Student: Which surface does this nanobody cover on its target, an IPT/TIG domain-containing protein from Bacteroidota?

The target sequence is MKKTLLLALAGIVFSCSKNDTPAPNPDPGVPGNPVTLRISSVSPEIGDPSATITITGTGFNLNAAANEVKAGNYTAAVKTASATTLVVTLPADMEGGLYDIIVKANNKVATSEDAFLCMRW

The starting nanobody is QVQLVESGGGLVQAGGSLRLSCAASGSISSAEYMGWYRQAPGKQRELVAAILGDDRISYADSVKGRFTLSRDNAKNTVYLQMNSLKPEDTAVYYCNVKHGRHYWGQGTQVTVSS

Here is the predicted structure of the unmutated complex.
Amino acid sequence: MKKTLLLALAGIVFSCSKNDTPAPNPDPGVPGNPVTLRISSVSPEIGDPSATITITGTGFNLNAAANEVKAGNYTAAVKTASATTLVVTLPADMEGGLYDIIVKANNKVATSEDAFLCMRW
Amino acid sequence: QVQLVESGGGLVQAGGSLRLSCAASGSISSAEYMGWYRQAPGKQRELVAAILGDDRISYADSVKGRFTLSRDNAKNTVYLQMNSLKPEDTAVYYCNVKHGRHYWGQGTQVTVSS
């Protein structure tokens, strides 16, 4: 299939701000029906392995299993989902570090850079 | 706006010591967390040590017992004492402060020769 991996790279350009529409490529964010996948916050921003975190944003899939959530290369378990909220549990074997949070849903990818600090005591 | 300036890096033989300093241009006493990360060529940036606002400290397993993180809020400075250095500690070391948003220094090179 065409350029699926290339769109993942484009997502990193917009992880910290709202979309702006370039002139030659109409933005799907038409008023009244936004379909843009975005992450606006992660809470808590600090925790341990196995932490439960809440991801707030737009464009998530209503079916929890249809959202893929990663912290770096670690896969998080999606417990609940709405269009604006994912509640996920991080894996117990996660190393200490500062991780991007990455959501893949509806064939789109969003990244929140440096979103979660995993502490191991 | 907080600016961070790292210092104290350099070349040292294995088994030696270095002390890194990170001077902040504003108060760090209310920071959510602060610490040190490192990145070797071709590798991902990794946590070395971090201290939370409640003074809990986490170290990477590879540095526990050799590195000590401390802070001096009066001087707005975070320190990393690195003892018993190994060639695998060679990296650019970055200071990070989270105070609302992330602030990063430019990095200081640490090179440990065998």

Tutor: It covers a largely hydrophobic patch of strands and loops: target I46, G96, G97, L98, L117, M119 and W121, along with acidic E45 and D114. Numbering runs sequentially along each chain, without an antibody scheme. Every structure and binding effect here comes from calculation rather than experiment.

Student: What does Y33L do in the binder's CDR1?

Tutor: It is predicted to be damaging. Y33 rests against target I46 and L117, and with leucine no reliable pose emerges. Leucine is hydrophobic too, but probably cannot replace the ring's broad surface.

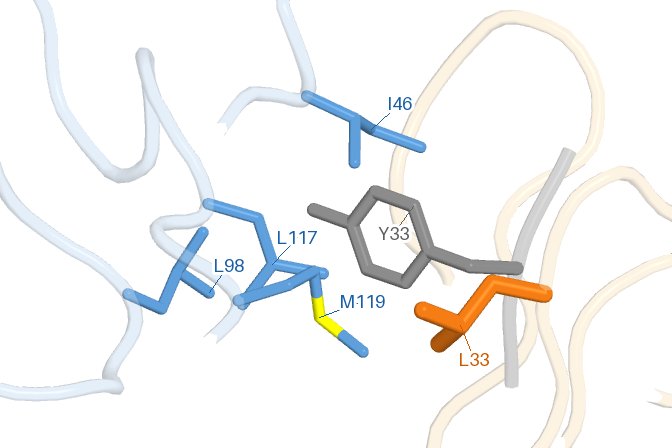
Y33L near target I46, L98, L117 and M119, with the old side chain gray, the new orange and target residues blue. These views use one predicted model apiece and draw its polar contacts as dashes; some don't hold up in repeat predictions, and the text doesn't count them.

Student: How about R56F with S58Y, in CDR2?

Tutor: This candidate is also predicted to be damaging. Binder R56 lies against target W121, while S58 touches M119 and hydrogen-bonds to the R120 backbone. With both rings added, the binding mode is uncertain, and neither mutation can be singled out.

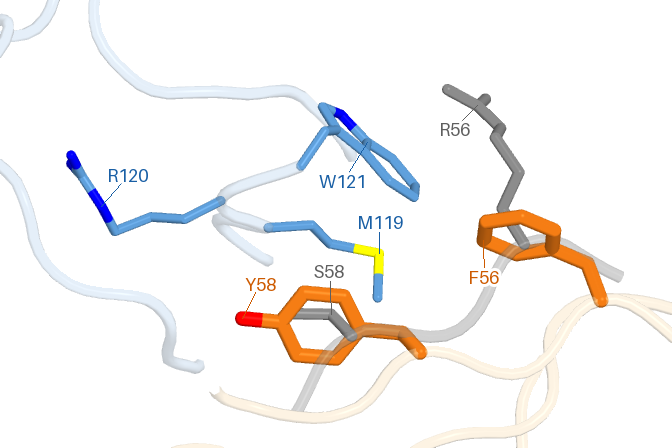
R56F and S58Y beside target M119, R120 and W121.

Student: And R56W alone?

Tutor: The prediction is strongly damaging, with no dependable pose. Arginine's flexible, positively charged side chain may suit the ring of target W121 better than a rigid indole does.

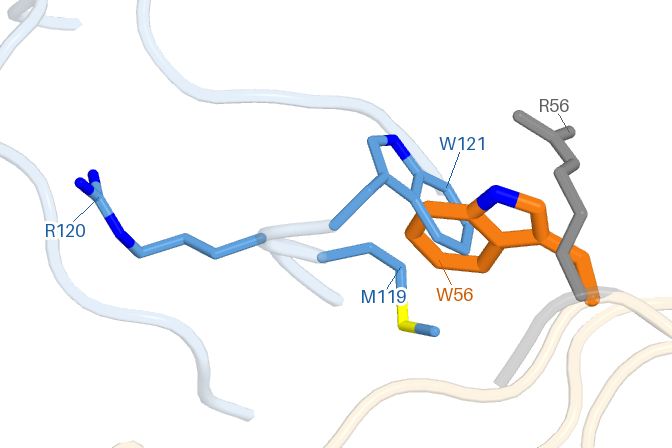
R56W laid onto the parent's pose, near target M119, R120 and W121.

Student: What happens with H102N in CDR3?

Tutor: It is predicted to be highly advantageous and enters the parent sequence. Histidine contacts target L98 and D114, hydrogen-bonding to the D114 backbone. Asparagine keeps that bond and the D114 packing but leaves L98. Meanwhile, binder Y33 gains contact with L98, and W104 with D114. The smaller side chain may let its neighbors settle closer.

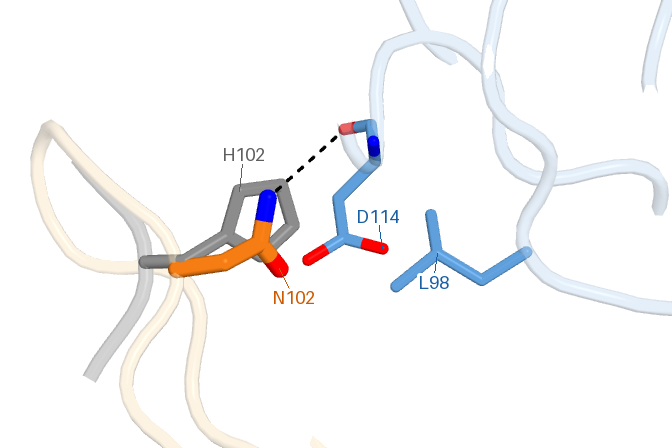
H102N with target L98 and D114.

Student: Suppose R56F comes with K98R in CDR3?

Tutor: Together they are predicted to be very damaging. The parent has R56 on target W121 and a salt bridge from K98 to target E45, whereas this candidate cannot be placed with confidence. Arginine preserves the charge at 98, but either mutation could be responsible.

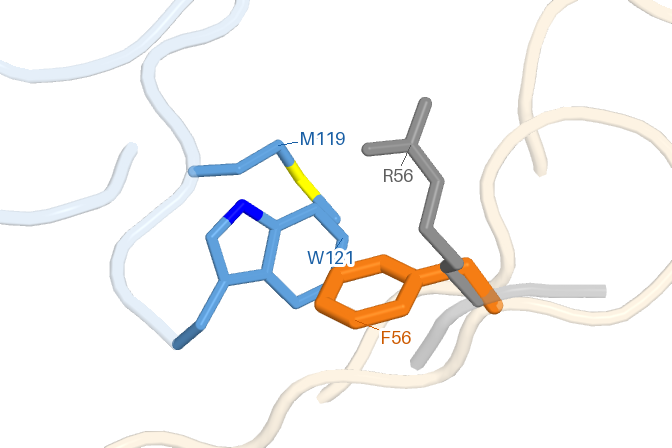
R56F laid onto the parent's pose, near target M119 and W121.

Student: What if K98R accompanies S58R?

Tutor: That is predicted to be severely damaging, and the nanobody docks differently. Binder residue 58 leaves target M119 and R120 to pack against E45 and I46, forming a salt bridge with E45 and hydrogen bonds to the D114 and A115 backbone. R98 has no stable contact. New bonds in another pose need not compensate for those lost.

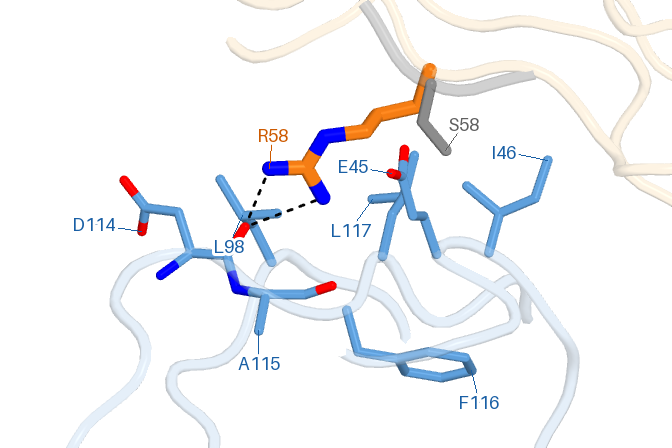
S58R with the old binder laid onto the new pose, near target E45, I46, D114 and A115.

Student: Does G53S in CDR2 matter?

Tutor: It is predicted to be tolerated, with essentially no change. Neither glycine nor serine holds a lasting contact with the target here. The parent sequence keeps G53.

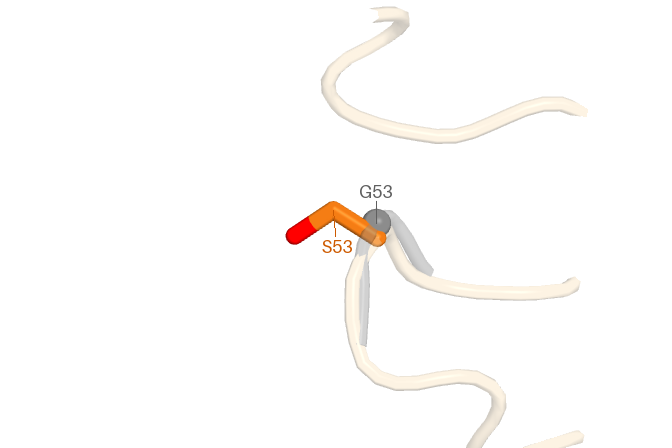
G53S, with no target residue near enough to draw.

Student: What about I57L and S58Q in the same loop?

Tutor: The pair is predicted to be strongly damaging. Binder I57 grazes target W121, and leucine loses that touch. Q58 retains serine's M119 packing and R120 backbone bond, so the contacts do little to explain such a large loss.

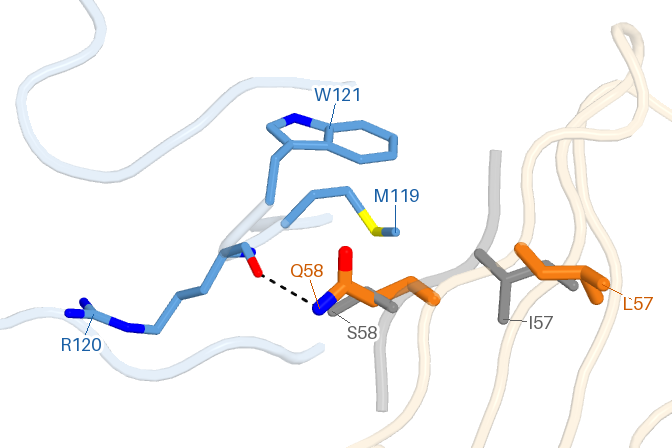
I57L and S58Q near target M119, R120 and W121.

Student: How does Y33D with S58G fare?

Tutor: It is predicted to be very damaging, and no trustworthy pose remains. Binder Y33 covers target I46, L98 and L117, where a carboxylate is probably unwelcome. Glycine also removes the side chain beside target M119, so both could contribute.

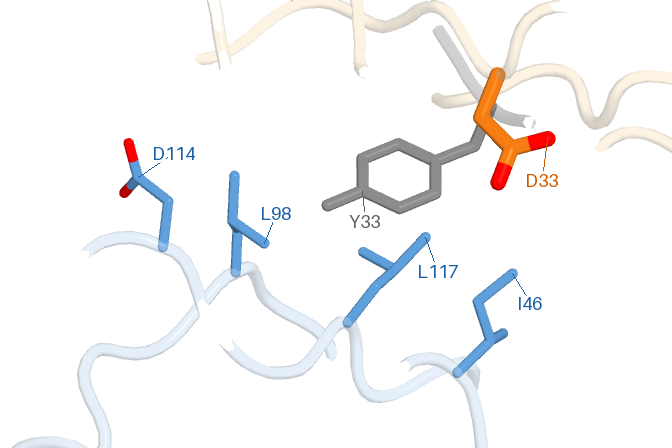
Y33D laid onto the parent's pose, near target I46, L98, D114 and L117.

Student: Take E32W in CDR1 with N102R.

Tutor: The prediction is severely damaging. Tryptophan removes the binder's negative charge near target E45, while arginine replaces the compact asparagine bonded to the target's D114 backbone. Either bulky newcomer might crowd the interface, but without a credible pose that stays a guess.

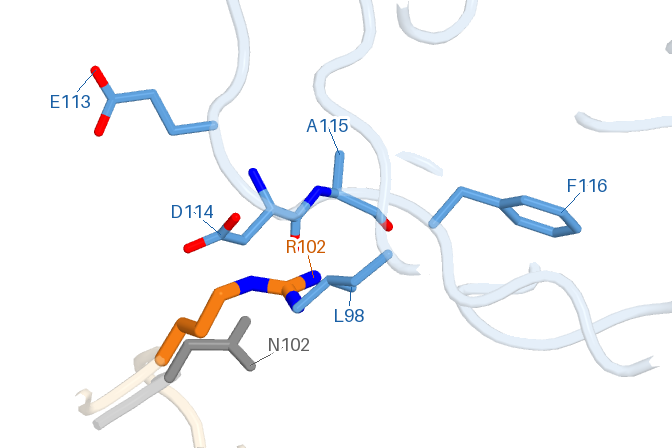
N102R laid onto the parent's pose, near target L98, E113, D114, A115 and F116.

Student: And Y33V with I57W?

Tutor: This candidate is predicted to be damaging. Valine keeps target L117 but loses tyrosine's contacts with I46 and L98. W57 only brushes M119 and W121, little more than isoleucine does, and binder K98 gains packing on E45. Reduced hydrophobic coverage is a plausible cause, though the mutations are not separated.

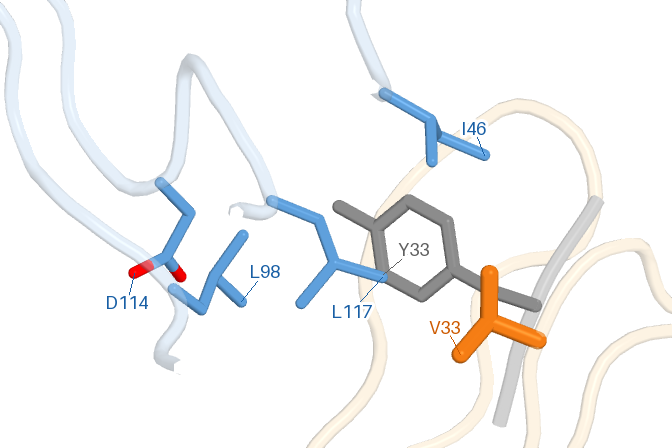
Y33V with target I46, L98, D114 and L117.

Student: What comes of G53S with S58D?

Tutor: They are predicted to be advantageous, and both join the parent sequence. S53 still makes no steady contact. D58 keeps the M119 packing and R120 backbone bond and now also packs against R120, while binder Y37 gains target G97. Since G53S alone is neutral, aspartate probably supplies the benefit. Its negative charge may suit R120, although no salt bridge appears.

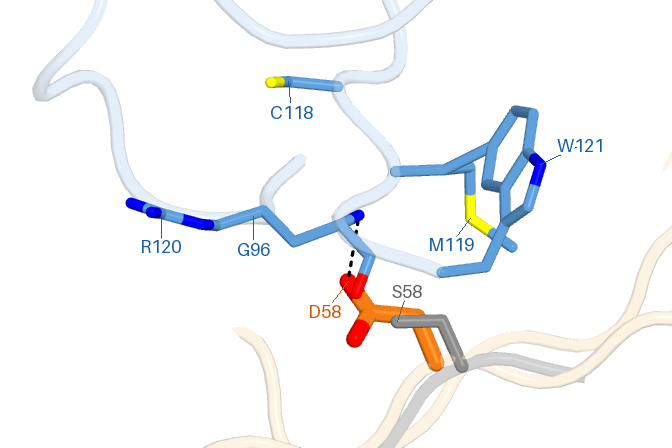
S58D with target G96, C118, M119, R120 and W121.

Student: From there, what do Y33D and D58Y do?

Tutor: They are predicted to be highly damaging, leaving the pose unresolved. The binder gives up both its ring on target I46, L98 and L117 and its short acid beside M119 and R120. Either loss could matter.

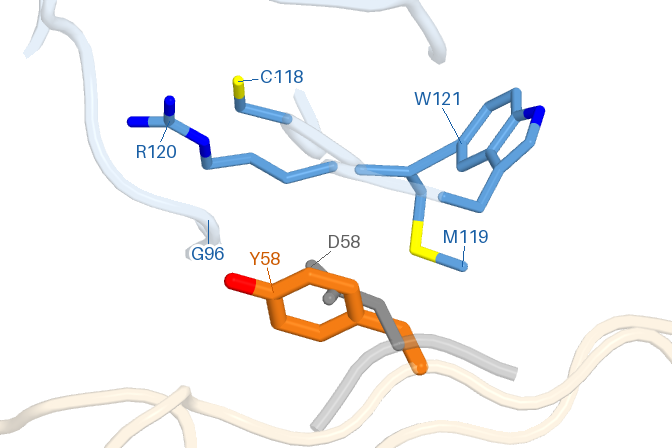
D58Y laid onto the parent's pose, near target G96, C118, M119, R120 and W121.

Student: How about E32R with Y33I?

Tutor: This combination is predicted to be strongly damaging. R32 turns a like-charge encounter with target E45 into a salt bridge, but I33 holds only I46 and L117, losing L98. Binder D58 gains W121, yet Y37 loses G97, and N102 and W104 lose their packing on D114. The bridge seemingly cannot offset the looser fit.

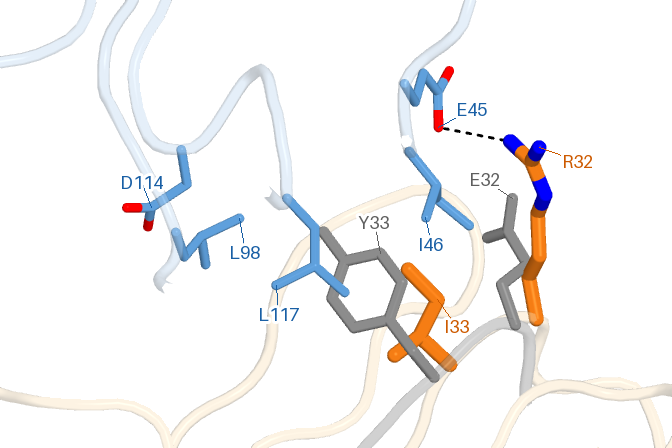
E32R and Y33I with target E45, I46, L98, D114 and L117.

Student: What does L52Y do in CDR2?

Tutor: It is predicted to be very damaging. Binder L52 nestles among target I46, M119 and W121, and tyrosine yields no convincing pose. That hydrophobic space may be too tight for a ring and hydroxyl.

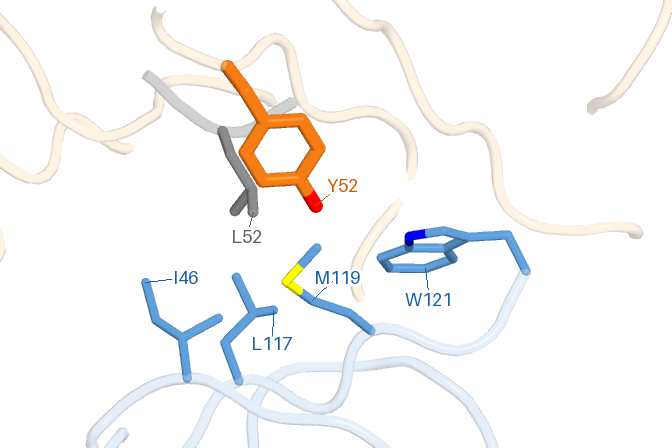
L52Y among target I46, L117, M119 and W121.

Student: And E32K by itself?

Tutor: The mutation is predicted to be tolerated, with no clear gain. Lysine replaces the like-charge pairing with a salt bridge to target E45 and packs on I46, while binder A50 loses M119. These may cancel, or water may weaken the bridge. E32 stays in the parent sequence.

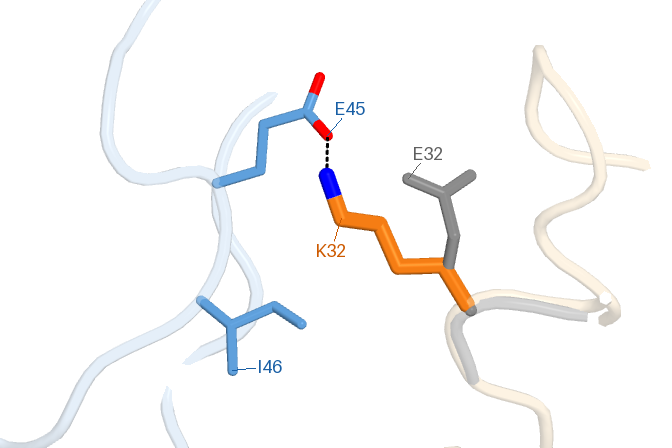
E32K beside target E45 and I46.

Student: What about N96F at the base of CDR3?

Tutor: It is predicted to be severely damaging. Binder N96 only skims target L98, and phenylalanine makes no persistent contact. So small a difference does not explain the result, though the ring might disturb the nanobody's own loop.

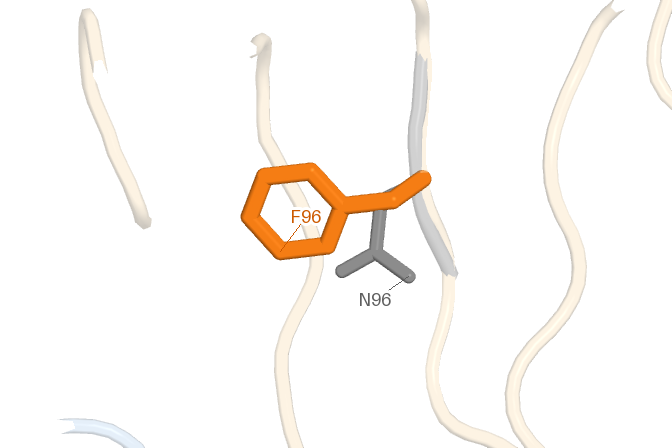
N96F with the old binder laid onto the new pose and no target residue near enough to draw.

Student: How do Y33P and R56V fare together?

Tutor: They are predicted to be strongly damaging, with no reliable placement. They remove the binder side chains resting on target I46, L98 and L117 and on W121, and proline may also distort CDR1. Their shares cannot be separated.

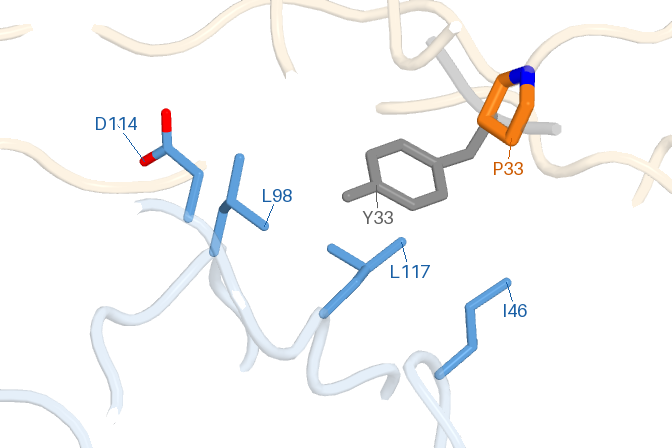
Y33P laid onto the parent's pose, near target I46, L98, D114 and L117.

Student: Which design comes out best overall?

Tutor: The one carrying G53S, S58D and H102N, which is predicted to be highly advantageous over the start. Its confidently modelled interface also shows hydrogen bonds from binder Q44 to target N73 and from W104 to D114.

Its sequence is QVQLVESGGGLVQAGGSLRLSCAASGSISSAEYMGWYRQAPGKQRELVAAILSDDRIDYADSVKGRFTLSRDNAKNTVYLQMNSLKPEDTAVYYCNVKHGRNYWGQGTQVTVSS

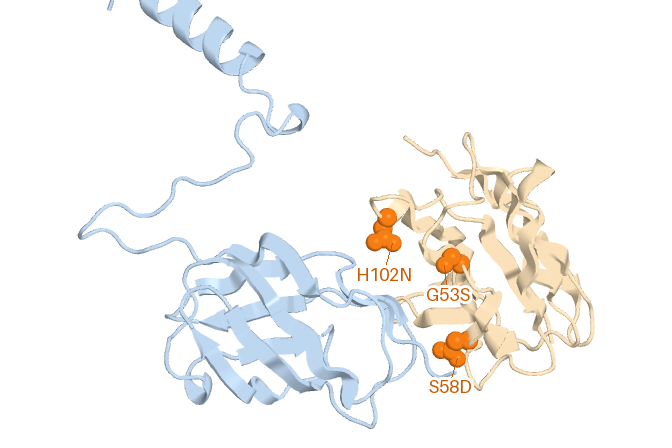
The final complex, with the target pale blue, the binder pale orange and side chains that differ from the start as orange spheres.

Student: So what does this target want from a binder?

Tutor: The predictions favor well-fitted hydrophobic coverage: binder Y33 across target I46, L98 and L117, and L52 among I46, M119 and W121. Framework Y37, L47 and W104 cover the target's G96 to L98 stretch. Short polar residues are favored near the target backbone, with asparagine at 102 for D114 and aspartate at 58 for R120. The best design also keeps R56 on W121 and the salt bridges from binder K98 to E45 and R45 to D114, although those bridges are not tested alone.

The predictions argue against replacing Y33 or placing aromatic rings at binder positions 52, 56 and 96. Longer side chains at 58 and 102 are also suspect, though they appear only in paired mutations. Serine at 53 or lysine at 32 makes little predicted difference alone, so preserving the fit appears to matter more than adding a salt bridge.